# Designing a minibinder against a Nitrospirota peroxiredoxin

The target is a peroxiredoxin from Nitrospirota.

Target sequence: MAAEMLGIMITKYEHPKHIVGIVKAARAAGRPVTIFLTDEGVRFTKDPTFLELITLDGVEISSCDHSRERVGIEEKADGISYGTQYNNAGMLQDSARVLVF

Starting binder: MPTKAELRARNGDSVFEVGDDGDRKRIFLVLEDGSRRPITADEARRRLDGLMSPAEIERLLAAVAEAN

Predicted structure:
């Protein structure tokens, strides 16, 4: 049976190795993962350690487009969905447990 | 962007935060009003049991410990 989804909201640009480790552990358990980047967390779209998650099956990554603009990141990263906070909040609502960083 | 109170309202007591408590990183339970309460590793294990696998739980707890 498929494990229930893990939602991760990232608000600060901290802990890239630990976040990657947690996501990999969730995927090893067969748990789908959805990640929402907002505030300073959008800086992870420029972090090569974090970006390795884009190639991992069962991981969806979204980013607040307003936060991207506010922190001055001009290019959107391939493999990351950009949207409003409303659209991205809906993905977290479908998660059985949520971690906030 | 959803507030922590909104996440708690949608997800109940299944919302946890890794954050600063002074100069230490801790795991917190997010409460109904959006505030947070620090919890011990033992309490985290009890609350996450059945929600995350043991490997996931230990990775989360290791991340918190290594941040200190």
């Amino acid at each position: 049976m498929a494990a229930e989804m893990l939602g991760i909201m990232i608000t600060k640009y901290e802990h890239p190795k630990h976040i990657v480790g947690i996501v990999k552990a969730a995927r090893a358990a067969g748990r789908p993962v959805t990640i929402f980047l907002t505030d300073e967390g959008v800086r992870f779209t420029k972090d090569p350690t974090f970006l390795e998650l884009i190639t991992l099956d069962g991981v969806e990554i979204s980013s607040c487009d307003h936060s991207r603009e506010r922190v001055g990141i001009e290019e959107k990263a391939d493999g990351i969905s950009y949207g409003t906070q409303y659209n991205n909040a809906g993905m977290l609502q479908d998660s059985a447990r949520v971690l906030v960083f | 962007m959803p507030t922590k109170a909104e996440l708690r309202a949608r997800n109940g007591d299944s919302v946890f935060e890794v954050g600063d408590d002074g100069d230490r990183k801790r795991i917190f339970l997010v409460l109904e009003d959006g505030s947070r309460r620090p919890i011990t590793a033992d309490e985290a294990r009890r609350r996450l049991d059945g929600l995350m696998s043991p490997a996931e739980i230990e990775r989360l707890l290791a991340a918190v410990a290594e941040a200190n």

Nothing here is measured: all structures and changes in binding are computed predictions.

## Helix 3 and the preceding loop

The first variant combines D13V, R59Q and A62Q, and predicted binding is stronger. In the binder's helix 3, Gln59 keeps the arginine's contacts with target Gly21 and Ile22, gives up Ala25 and adds a hydrogen bond to His18. Binder Gln62 grazes that histidine, while the loop residue Val13 brushes target Ser95, Ala96 and Val98. The new hydrogen bond may help, but the credit cannot be divided. All three replacements enter the current lead.

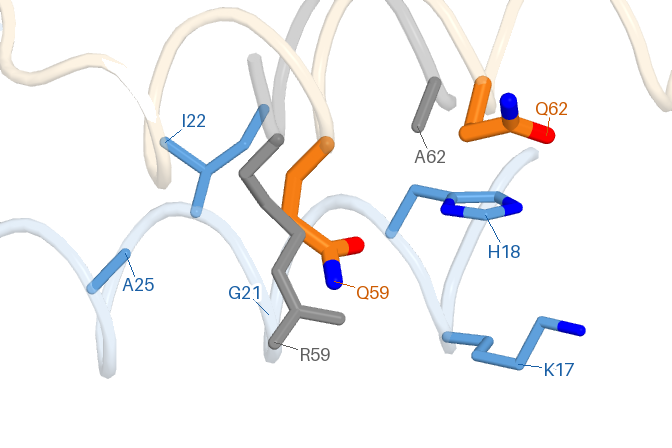
R59Q and A62Q near target His18, Gly21 and Ile22, with old side chains in gray, new ones in orange and target residues in blue. The close-ups each come from a single predicted structure, whose polar contacts are dashed; the description keeps to bonds found in a majority of the models.

E56G is computed to be strongly unfavorable. Binder Glu56 lies against target Ala25, Ala26 and Arg31 and forms a salt bridge with the arginine, whereas glycine only skims Ile22 and Ala25. The lost packing and charge pairing probably both matter, as may glycine's poor helix propensity. Glu56 stays.

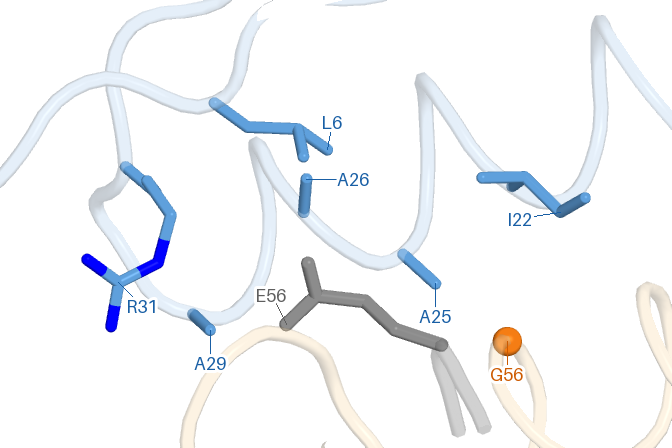
E56G beside target Ala25, Ala26 and Arg31.

With M52L, predicted binding strengthens. In the loop before helix 3, methionine rests on target Leu99, while leucine meets target Leu6 and Arg31. Its branched, less flexible side chain may fit this surface better. Leu52 joins the current lead.

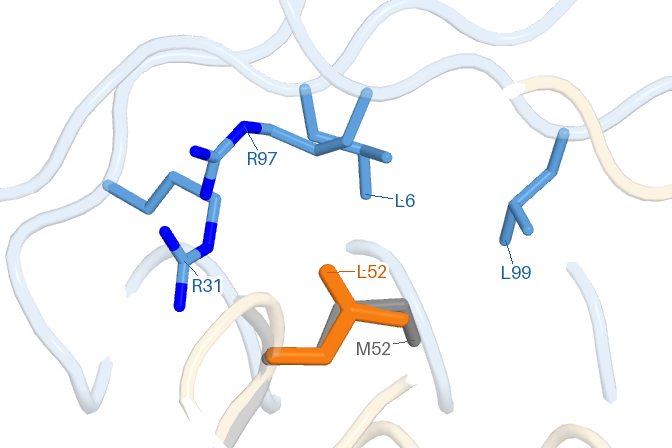
M52L among target Leu6, Arg31 and Leu99.

Together, V13I, A55Y and E56L are computed to be very unfavorable, and they are dropped. The model cannot place this binder reliably, so there are no new contacts to interpret. Removing the charge that pairs with target Arg31 is one possible cause.

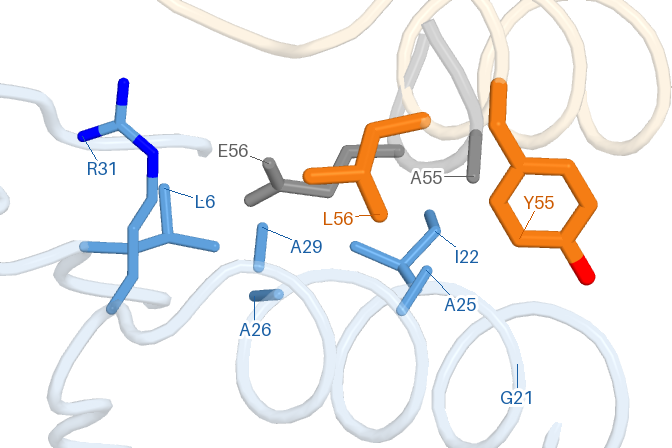
E56L and A55Y near target Ala25, Ala26 and Arg31.

## The strands and helix 1

L31E leaves predicted binding essentially unchanged and is not adopted. Neither side chain at this position in the binder's strand 2 makes lasting contact with the target, which probably explains the indifference.

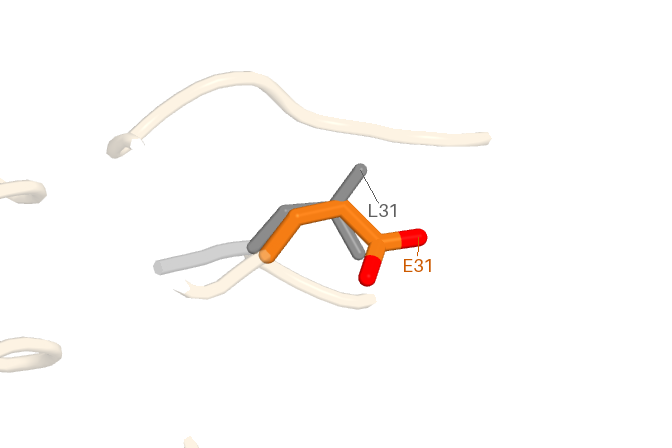
L31E, with no target residue near enough to show.

The variant carrying S14A, V15A and A67L has much weaker predicted binding. Binder Ser14 forms backbone hydrogen bonds with target Ala96 and Val98, and these vanish with alanine as the binder shifts position. Binder Ala15 still touches target Val98, and Leu67 settles against target His15 and His18. Since alanine has the same backbone groups as serine, the lost bonds probably reflect altered geometry. The current lead stands.

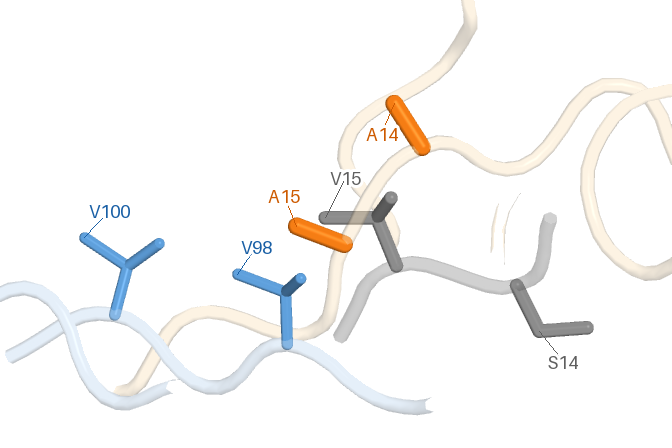
S14A and V15A near target Val98 and Val100, with the old binder overlaid on the new pose.

K4L, S14P and A41E together are computed to be favorable. In helix 1, Lys4 hardly reaches target Met9, but Leu4 nestles against target Phe36, Met91 and Leu92 and makes a backbone hydrogen bond to Gln85. Binder Arg8 gains hydrogen bonds to the backbone of target Leu92 and Ser95. Pro14 keeps the backbone bond to target Val98, though not to Ala96, and Glu41 stays clear of the interface. Covering a hydrophobic patch with leucine is a plausible source of the gain, although no variant isolates it. All three are carried forward.

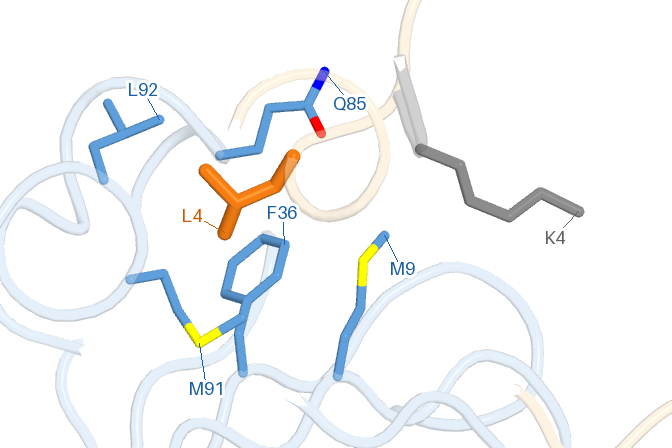
K4L near target Phe36, Met91 and Leu92, with the old binder overlaid on the new pose.

## Around the target's arginines and His18

Predicted binding falls sharply with T3S, E17D and E56D. Each replacement removes one carbon from a binder side chain. Ser3 loses target Met9, Asp17 scarcely reaches target Val100, and Asp56 bonds to the backbone of target Ala26 but misses the salt bridge with Arg31. Alongside E56G, this suggests that position 56 needs reach as well as charge. None is kept.

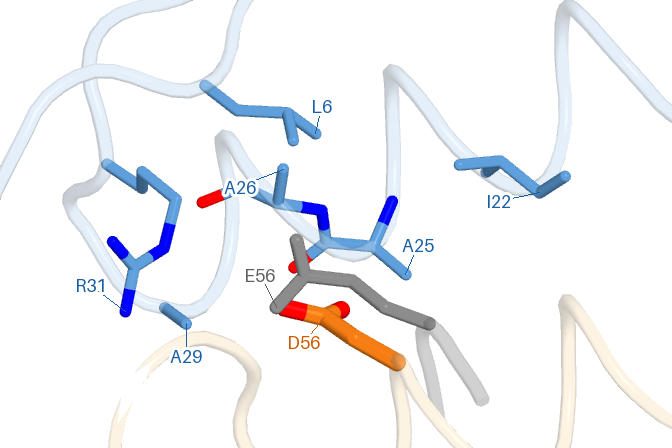
E56D beside target Ala25, Ala26 and Arg31.

Combining P14T, Q62H and E66W is computed to be highly unfavorable. Binder Thr14 regains the backbone bond to target Ala96, and His62 touches target His18 as glutamine does. Trp66 also lies against His18, but lacks the glutamate's hydrogen bond to it and its salt bridge with target Lys17. These losses, with a loosening of binder Leu4, may outweigh the regained bond. The current lead is unchanged.

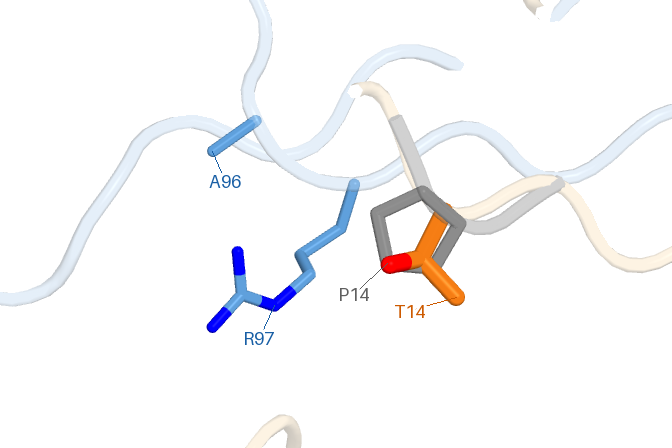
P14T beside target Ala96 and Arg97.

L51F alone makes predicted binding much weaker. The backbone of binder Leu51 hydrogen-bonds to target Arg31 and Arg97. Phenylalanine leans on Arg97 and keeps that bond but loses the other, while neighboring Leu52 comes away from target Leu6. The bulkier ring may displace the loop, and leucine is retained.

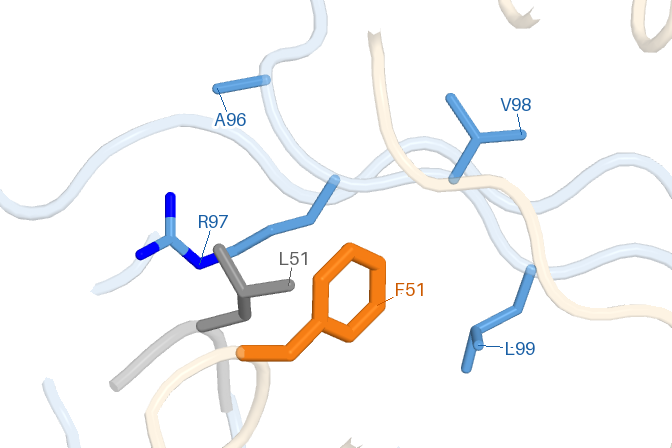
L51F near target Ala96, Arg97 and Leu99.

A variant with L51D, Q59S and Q62Y is computed to be strongly unfavorable and is set aside. Binder Asp51 trades the backbone bond to target Arg97 for a salt bridge, and Leu52 again loses target Leu6. The short Ser59 still touches target Ile22 but forfeits Gly21 and the hydrogen bond to His18, while Tyr62 maintains contact with that histidine. The added charge pair apparently cannot offset the losses.

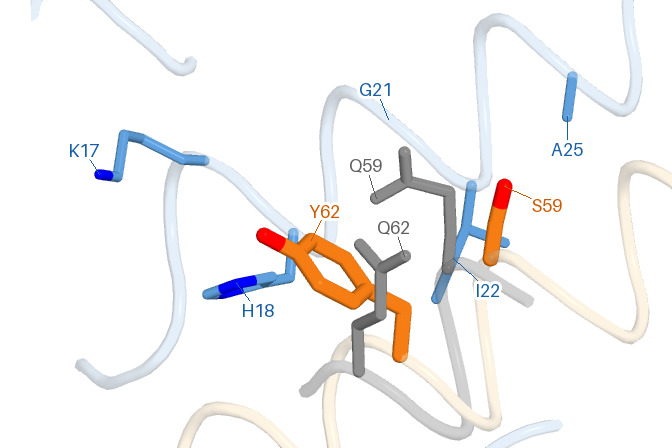
Q59S and Q62Y near target His18, Gly21 and Ile22.

With A5I, F16I and E66L, predicted binding is far weaker. Binder Phe16 pairs its backbone with target Val98 and Val100 and rests on Leu99, whereas Ile16 has no stable contact. Leu66 gives up the polar links to target Lys17 and His18, and the binder repositions, with Ile5 against target Phe101. Disrupted strand pairing is a likely contributor, though the replacements cannot be separated. The current lead remains.

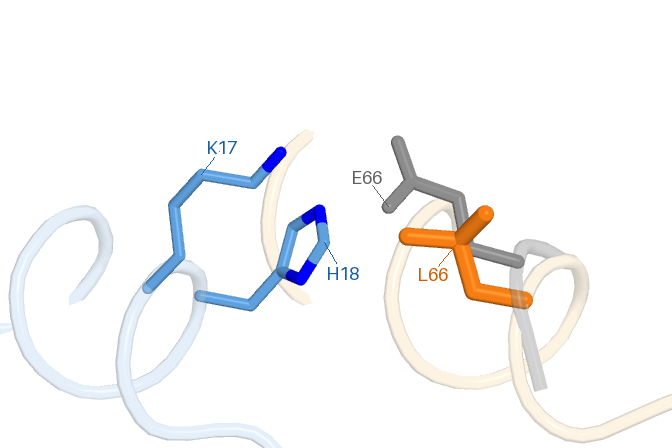
E66L beside target Lys17 and His18.

L7K, V15G and L51D are jointly computed to be very unfavorable. Binder Lys7 loses the leucine's contact with target Tyr86, and Gly15, with no side chain, retains little of the packing against target Val98. Asp51 again forms a salt bridge with target Arg97 in place of a backbone bond. Lost hydrophobic contact and a more flexible strand may explain the result, and the variant is discarded.

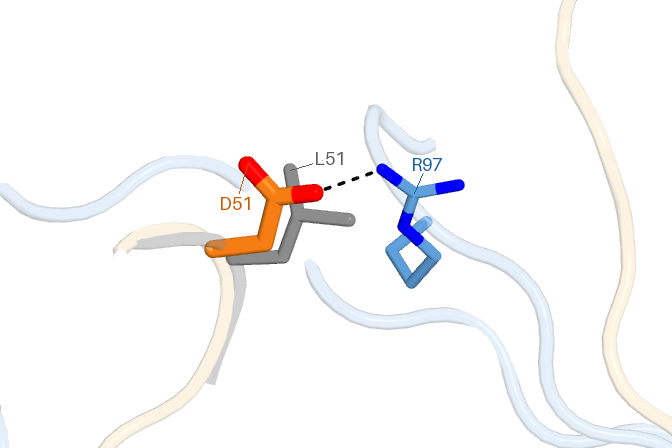
L51D beside target Arg97.

## The hydrophobic patch and the target's edge strand

Much weaker predicted binding follows from L4V, V13D and I57L. Binder Val4 touches target Ala89 and Leu92 but loses Phe36, Met91 and the bond to Gln85. Asp13 abandons target Ala96 and Arg97, and adjacent Pro14 loses its backbone bond to target Val98. Position 57 is off the interface with either residue. Valine may be too short for the patch, or aspartate too polar for its site. None is carried forward.

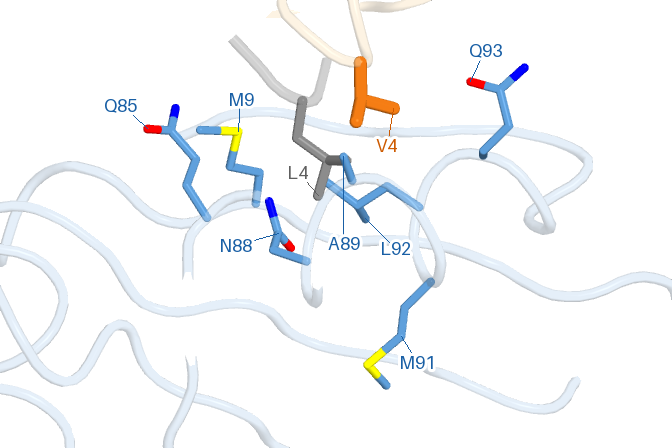
L4V near target Gln85, Ala89, Met91 and Leu92.

The combination of T3M, V13F and A63L is computed to be unfavorable. Binder Met3 extends beyond target Met9 to Phe36, Gln85 and Ala89, and Leu63 adds target Phe101 to its histidine contacts. However, Phe13 loses target Arg97, and binder Leu4 loses target Phe36, Gln85 and Leu92. Methionine may compete with Leu4 for one surface, although Leu4 also slips in variants that keep Thr3. The current lead holds.

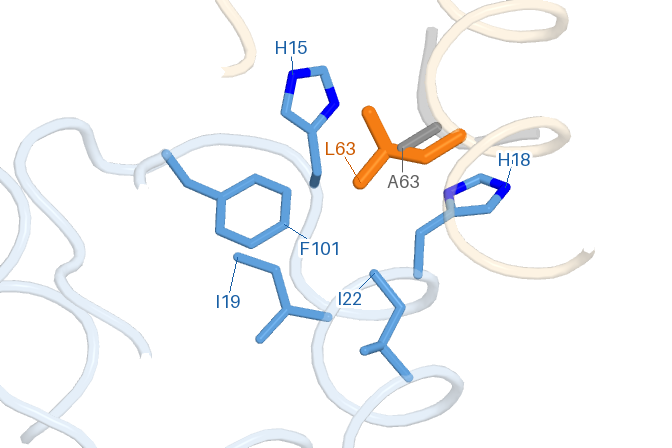
A63L near target His15, His18 and Phe101.

V15L greatly weakens predicted binding. In strand 1, leucine keeps the valine's contact with target Val98 and adds Val100, but binder Leu4 leaves target Phe36, Gln85 and Leu92 and also moves onto Val100. The longer side chain may disturb the seating of helix 1. Variants containing alanine or glycine here also fare badly, suggesting that valine's size and preference for strands both suit the position. Val15 stays.

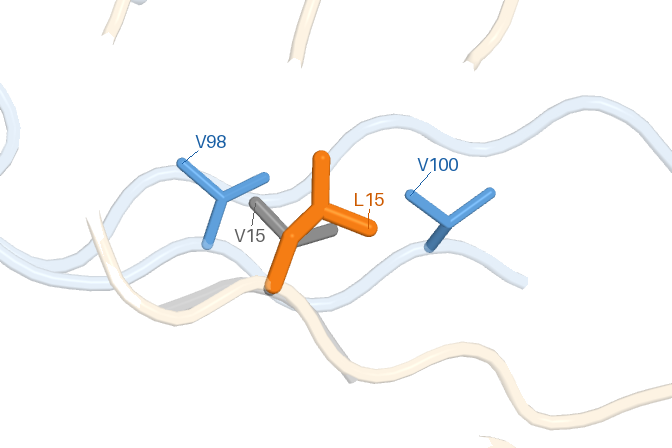
V15L beside target Val98 and Val100.

## The whole interface

The best design carries K4L, D13V, S14P, A41E, M52L, R59Q and A62Q. Its predicted binding is much stronger than that of the starting binder, and its interface is modelled with confidence.

Final binder: MPTLAELRARNGVPVFEVGDDGDRKRIFLVLEDGSRRPITEDEARRRLDGLLSPAEIEQLLQAVAEAN

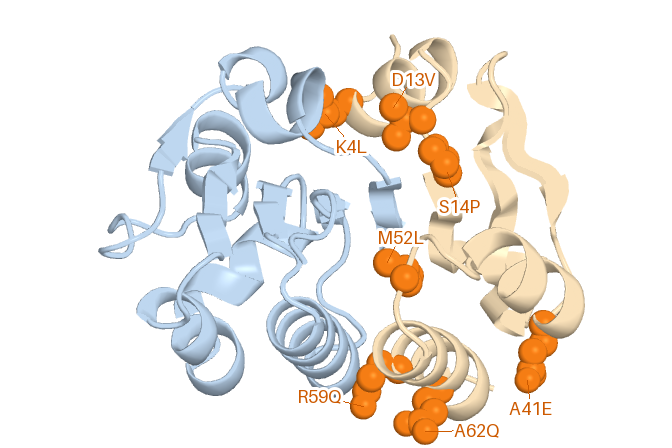
The final complex, with the target in pale blue, the binder in pale orange and side chains that differ from the start as orange spheres.

The predictions favor a binder whose backbone at positions 14, 16 and 18 pairs with target Val98 and Val100, with a compact valine at 15. In helix 1, they favor leucine at 4 against target Phe36, Met91 and Leu92, supported by Arg8 bonding to the target backbone. In the loops, valine at 13 and leucines at 51 and 52 suit the surface around target Leu6, Ala96 and Arg97. Helix 3 does best with polar side chains long enough to reach their partners: Glu56 for target Arg31, Gln59 for target His18, and Glu66 for target Lys17 and His18.

Single replacements argue most clearly against glycine at 56, phenylalanine at 51 and leucine at 15. Combined variants suggest, less certainly, avoiding shorter side chains at 4, 15, 56 and 59, isoleucine at 16, aspartate at 13 or 51, and hydrophobic residues at 56 or 66. Extra local contact tends to bring no predicted benefit when it unseats Leu4 or the paired strand.